Designing a minibinder against a Paenibacillus polymyxa NUDIX protein

The surface this binder covers is an exposed strand edge and a neighbouring loop on a NUDIX domain-containing protein from Paenibacillus polymyxa. The binder, 79 residues long, lays its third strand along that edge. All the structures and outcomes here are computed, and none has been measured by experiment.

The target sequence is: MSFFTEEEMYLEPNAALIFAYYDAQLIFTHHRRRGWELPGGKREFGESILQTAIRELYEETGGEAERIEPIAQYVGYENDKVNFVKTVFIAMVAKIGKPINNNETDYIKLVYDPPTANEILENDEFSILLKDRVYELALNLCKDHRYSQIKKSERRGPYSAFKNK

The starting binder is: MKKVYPVFFQPQIVEPTKEQLKKALENFYEENKDILSKEDYEKIREKLLKMLDKNGYVYAFSIAEEDEKGNKILRFLDL

In silico complex, binder last:
């Protein structure tokens, strides 16, 4: 597996992974079979990878990105051939609604102090998809990024179901 | 010590029948009674049924479980 931060190294992506922050909290989605993971998924026909990231984030978390940008890409190999190319995004989520109903995911988790890679490795509640170097490498990029640090203290709190309260 | 509280997602609405809402609420309680008291469930049930009766719809809904650090899990009512 290869991890790139320099855009000149990027390959044509076929999937997205999103580190999405709401009120400085990282958003996880709960996959019924795999456990807690980050929103993401495969590019669909006719989509840009940015459109994939926005769509998957909304479908799996109900999160509406106000700002979103790529921060890295990682490439998985199988039998010395490229198996997948995922663009990693960081997103600032302004608003959370109910995710799209589906049979695969159920809950979301909002976390101020995300688990370390070692804590994920040791916890069966987390998806096998987070049990590689990508989570640690990408999280380190996110920690210094403005989108992970913006609190809603000057705005309303978490998505309000009661407007003007 | 964790807090549990209702969250309504305006303006997201769902238009269930009364029987669909009742069944979904029963399932919701059974799936979430580890963190949701019978008393709090009954308050939620009454509020959602009244909302349906008044408006013909309910807002999308979850309960939030929040820890002392402010970390949250949102468990959605499946309608």
């Amino acid at each position: 597996m290869s991890f790139f931060t320099e855009e000149e190294m990027y390959l044509e992506p076929n999937a997205a992974l999103i580190f999405a922050y709401y009120d400085a909290q990282l958003i996880f989605t709960h996959h019924r079979r795999r456990g807690w993971e980050l929103p993401g998924g495969k590019r669909e026909f006719g989509e840009s990878i940015l459109q994939t990231a926005i769509r998957e984030l909304y479908e799996e978390t109900g999160g509406e990105a106000e700002r979103i940008e790529p921060i890295a890409q990682y490439v998985g190999y199988e039998n010395d051939k490229v198996n997948f190319v995922k663009t990693v995004f960081i997103a600032m989520v302004a608003k959370i609604g109910k995710p799209i109903n589906n049979n695969e995911t159920d809950y979301i988790k909002l976390v101020y102090d995300p688990p370390t890679a070692n804590e994920i490795l040791e916890n069966d509640e987390f998806s096998i998809l987070l049990k590689d170097r990508v989570y640690e490498l990408a999280l380190n990029l996110c920690k210094d990024h403005r989108y992970s640090q913006i609190k809603k203290s000057e705005r309303r709190g978490p998505y309000s179901a009661f407007k003007n309260k | 010590m964790k807090k549990v509280y209702p969250v309504f997602f305006q303006p997201q609405i769902v238009e269930p029948t009364k029987e669909q809402l009742k069944k979904a609420l029963e399932n919701f309680y059974e799936e979430n009674k580890d963190i949701l008291s019978k008393e709090d469930y009954e308050k939620i049930r009454e509020k959602l049924l009244k909302m349906l009766d008044k408006n013909g719809y309910v807002y999308a809904f979850s309960i939030a479980e929040e820890d002392e650090k402010g970390n949250k899990i949102l468990r959605f009512l499946d309608l």

Each design is made from, and compared with, the best one so far, which I call the template.

Were the binder to take on P11H, the predicted result would be an improvement in binding. This loop proline only grazes the target's K95 and Y159, whereas histidine settles against K95, and the binder's F76 picks up the target's G97. The larger ring probably reaches a surface that proline falls short of. H11 goes into the template.

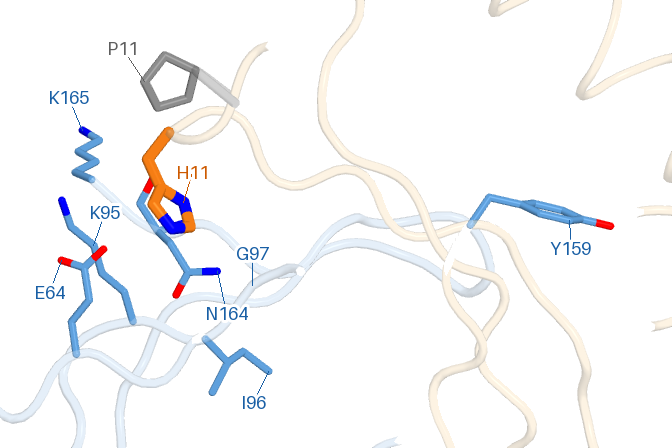
P11H near the target's K95, I96, G97 and Y159, with the old side chain gray, the new one orange and target residues blue. Only one of the repeated predictions is pictured each time, with dashes for its possible hydrogen bonds; only those that persist from model to model count as bonds in the text.

Under L77K, predicted affinity for the target goes down sharply. The leucine, in the loop just past the third strand, hardly meets the target's K98. With lysine there is a backbone hydrogen bond to K98, but the binder's F76 loses the target's G97, and its D78 loses a hydrogen bond to the target's N101. A positive charge near K98 may be unwelcome, or the leucine may support the binder's own fold.

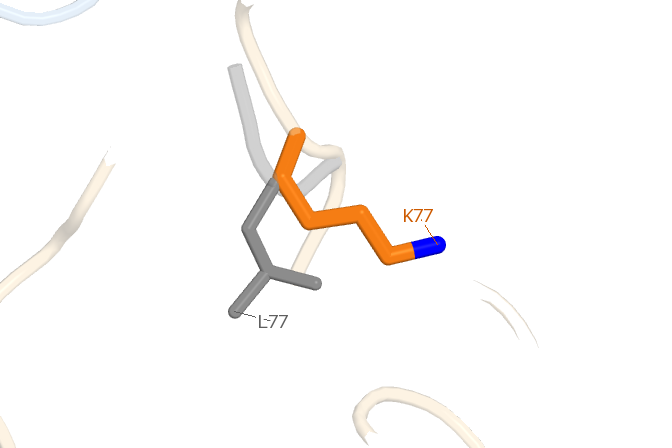
L77K, with no target residue close enough to be drawn.

Modelled binding under N71W is impaired. At the start of the third strand, asparagine rests on the target's V111 and hydrogen-bonds to the backbone of Y112. Tryptophan keeps V111 and reaches P115 but gives up that bond, which the added surface apparently cannot repay. The binder's D78 also trades its bond to the target's N101 for a salt bridge with K98.

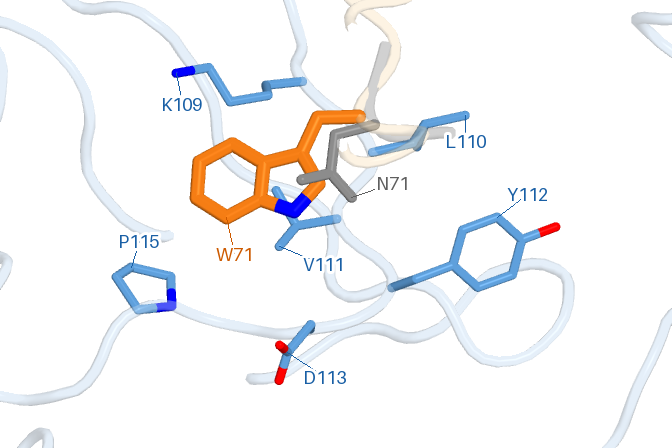
N71W beside the target's V111, Y112 and P115.

With Q12E, the expected result is a loss of binding. This loop glutamine lies against the target's G97 and K98 and hydrogen-bonds to the K98 backbone; glutamate only brushes them. An acid beside a lysine looks attractive, but glutamate lacks the amide's hydrogen-bond donor, which is probably what the backbone needs. The binder's D78 again switches from N101 to K98.

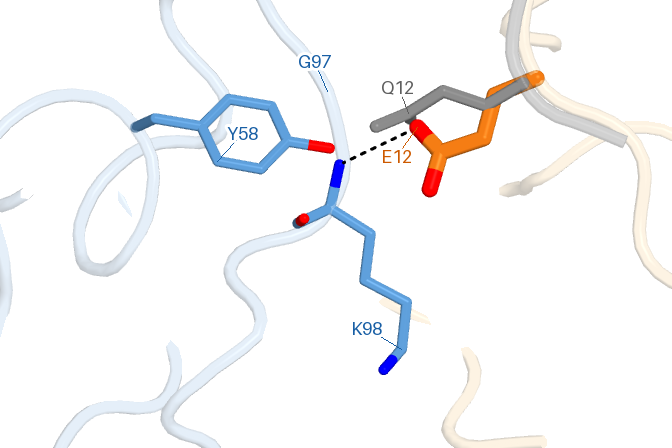
Q12E with the target's Y58, G97 and K98.

Under V7L and A60L together, computed affinity falls steeply. In the first strand, V7 touches the target's F162, while L7 finds no lasting partner. Loop position 60 sits on the target's K98 as either alanine or leucine. The binder's D78 gains the K98 salt bridge, but F9 and Q12 both leave the target's G97, and Q12 loses its backbone hydrogen bond. Extra bulk may push this loop away, though neither change can be singled out.

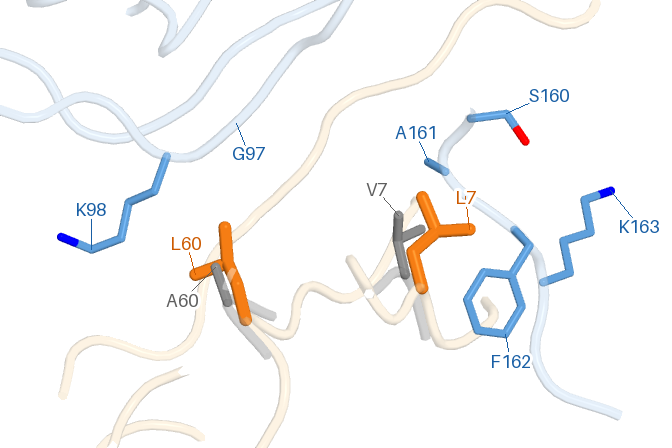
V7L and A60L, with target residues including G97, K98 and F162.

Predicted binding under F76V is severely impaired. From the end of the third strand, the phenylalanine lies across the target's G97, K98, P99 and I108, spanning loop and strand. With valine the complex has no reliable arrangement. Valine is hydrophobic and suits a strand, so the likely problem is that it is too small to cover this patch.

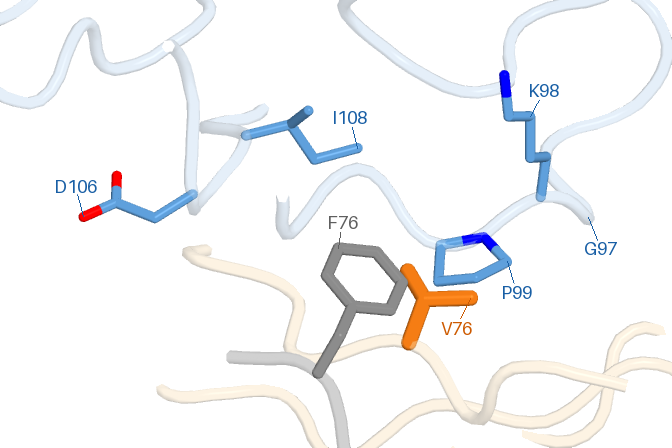
F76V among the target's G97, K98, P99 and I108.

Were the binder to take on I73E, we would expect weaker binding. This third-strand isoleucine sits against the target's W36, Y107 and K109. Glutamate keeps W36 and forms a salt bridge with K109, but loses Y107. An exposed ion pair seems a poor exchange for nonpolar contact with aromatic rings and the stem of the lysine.

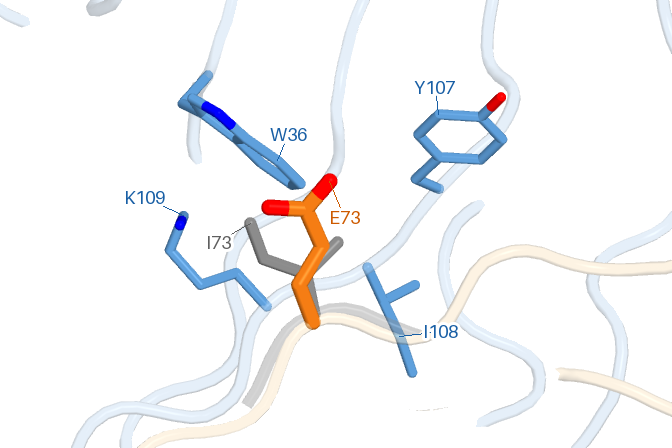
I73E facing the target's W36, Y107 and K109.

Under D78N, predicted affinity goes up. The aspartate, in the binder's tail, hydrogen-bonds to the target's N101, whereas asparagine makes only light contact with K98 and N101 in this model. The binder's F76 meanwhile gains the target's Y107. That extra packing may help, but the contacts do not fully explain the gain. N78 joins H11 in the template.

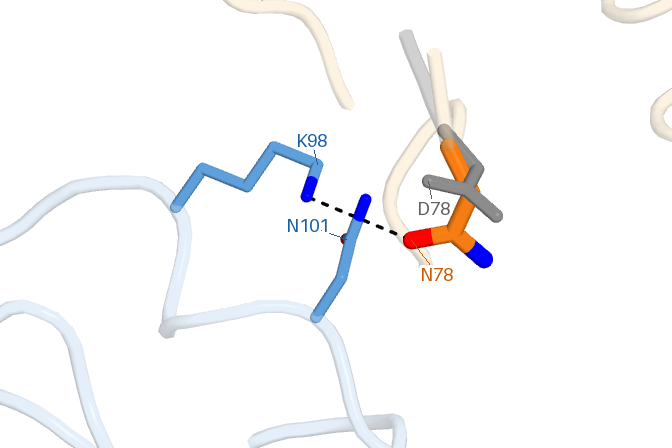
D78N next to the target's K98 and N101.

Binding under K69L with L74R is predicted to be badly impaired. K69, in a loop, only skims the target's Y112. L74 is central to the third strand, pairing backbone to backbone with the target's I108 and leaning on its side chain. The variant cannot be placed on the target with confidence. I suspect the charged arginine in a nonpolar site, but the two changes are not tested apart.

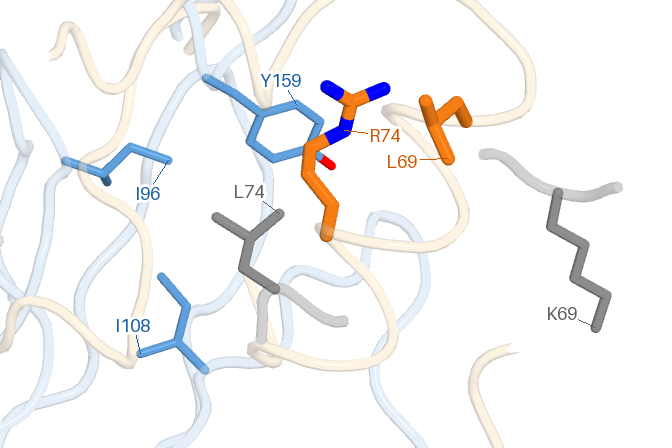
L74R and K69L laid onto the template's pose, with the target's I96, I108 and Y159.

With Y57F, the computed result is essentially no change in binding. Neither ring makes a persistent contact with the target from this loop, so the hydroxyl seems to matter little at the interface. The template keeps its tyrosine.

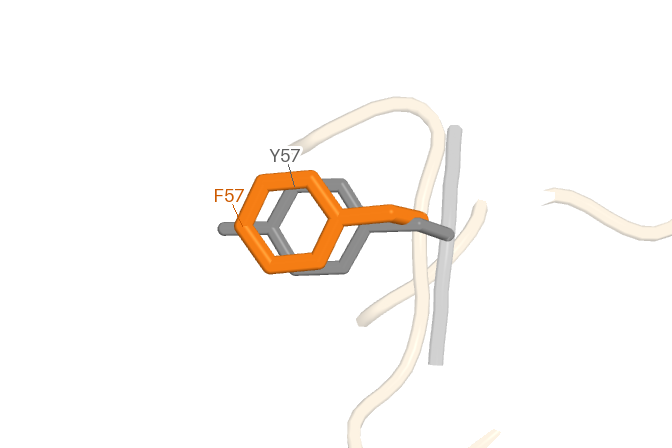
Y57F, with no target residue near enough to be shown.

Under I13P and S62G together, modelled affinity rises. Position 13 is in a loop and position 62 in the second strand, and neither holds a steady target contact before or after. The binder's F76 actually loses the target's G97, so the contacts offer no explanation. Proline restricts a backbone and glycine frees it, so the effect may act through the binder's shape. Both enter the template, with the credit unassigned.

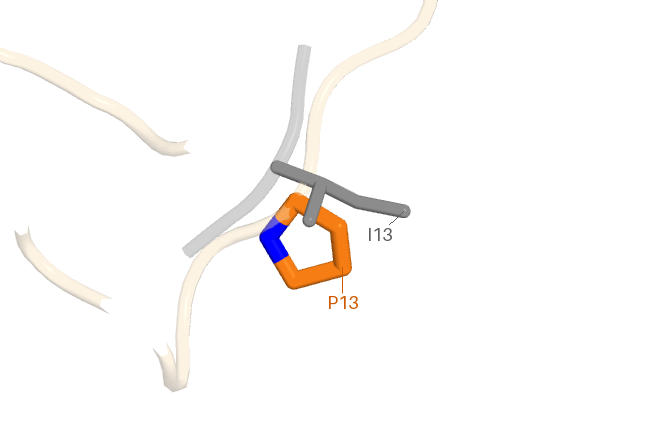
I13P, with no target residue within drawing distance.

Predicted binding under F76D is greatly impaired. In this template the ring covers the target's K98, P99, Y107 and I108, and with aspartate no dependable complex emerges. The nearby lysine does not rescue the acid. Taken with valine, this suggests that the site needs a broad nonpolar side chain.

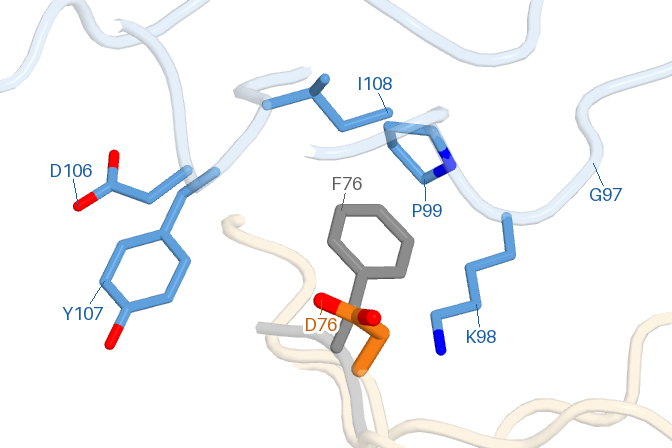
F76D with the target's K98, P99, Y107 and I108.

Were the binder to take on F9V and L74F, the predicted result would be a large loss of binding. In its loop, F9 covers the target's I96 and G97, while valine keeps only G97. F74 preserves the pairing and packing with the target's I108 and adds I96 and L110. Elsewhere the binder's P6 gains the target's F162, and F76 swaps Y107 for G97. N78, which in the current template hydrogen-bonds to the target's K98 and rests on N101, loses both. Either the smaller residue at 9 or the larger one at 74 could be responsible.

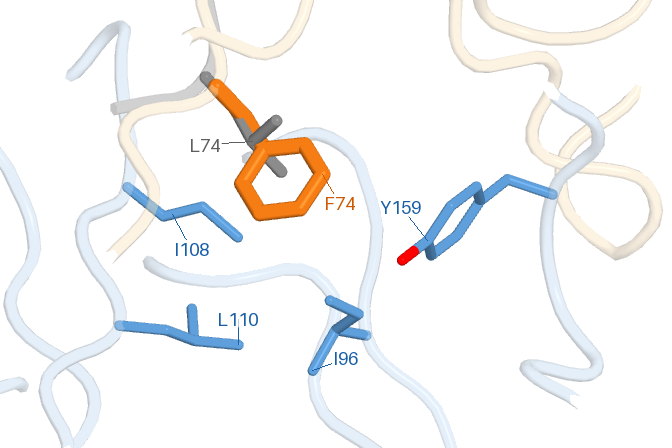
L74F among the target's I96, I108, L110 and Y159.

Under N71R, expected affinity drops a long way. Arginine abandons the asparagine's contacts with the target's V111 and Y112 backbone and lies against the target's E69. The whole binder shifts, and its N78 comes off the target's N101. As with tryptophan, a larger residue loses the backbone hydrogen bond, which suggests that the short amide helps locate this end of the strand.

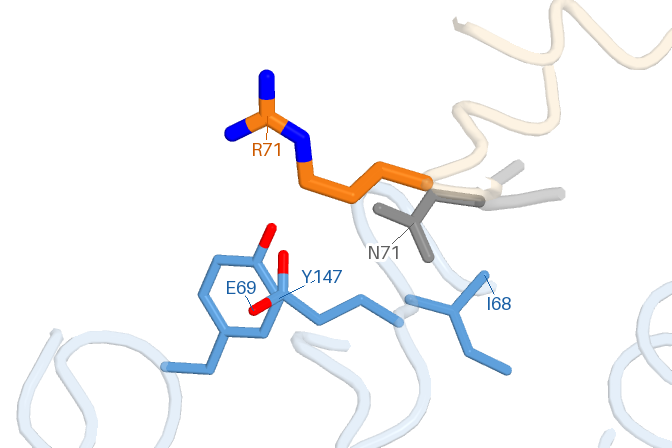
N71R with the template laid onto the new pose, near the target's I68, E69 and Y147.

Binding under L77Q with N78K is, by prediction, heavily impaired. In the template's tail, L77 scarcely reaches the target's K98, while N78 engages K98 and N101. The variant finds no convincing placement. Lysine at 78 could repel K98, and this is another polar replacement of L77 that fares badly, but the two effects cannot be separated.

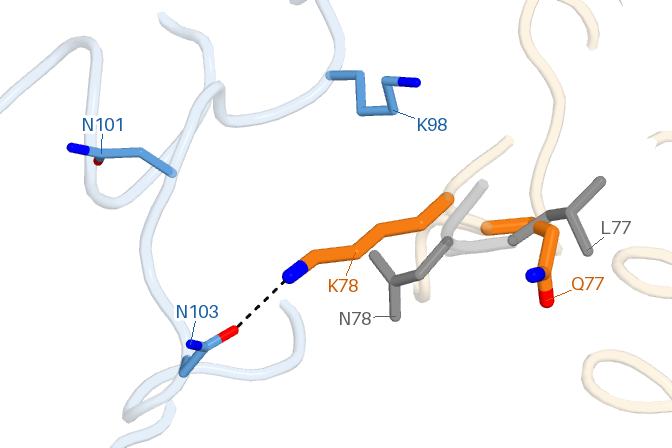
N78K and L77Q near the target's K98, N101 and N103.

The best design carries P11H, I13P, S62G and D78N. It is predicted to bind far better than the starting binder, and its interface is modelled with confidence.

Its sequence is: MKKVYPVFFQHQPVEPTKEQLKKALENFYEENKDILSKEDYEKIREKLLKMLDKNGYVYAFGIAEEDEKGNKILRFLNL

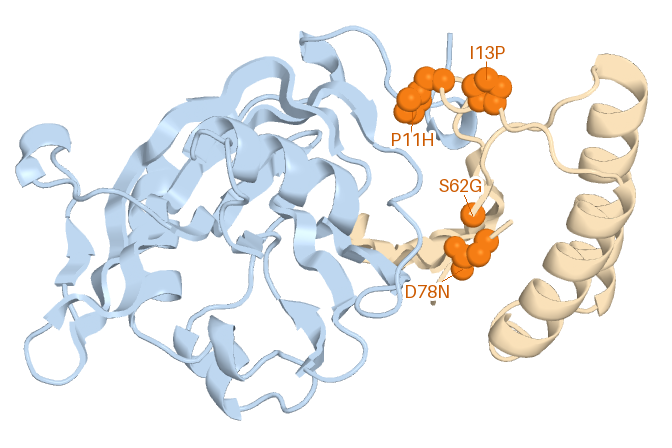
The final complex, with the target pale blue, the binder pale orange and side chains that differ from the start as orange spheres.

For this target, the predictions favor a binder strand that pairs through K72 and L74 with the backbone of the target's L110 and I108. Along it they favor a short amide at 71 for the target's Y112 backbone, a nonpolar residue at 73 against W36 and K109, and a broad aromatic ring at 76 over P99 and I108. Around the target's K95 to N101, they favor histidine at binder position 11 and neutral amides at 12 and 78. Keeping the binder's V7, F9, A60 and L74, and adopting P13 with G62, rests only on paired changes.

The things to avoid are shrinking F76, enlarging N71, making L77 polar, and giving up good packing or a backbone hydrogen bond to put an acid near one of the target's lysines.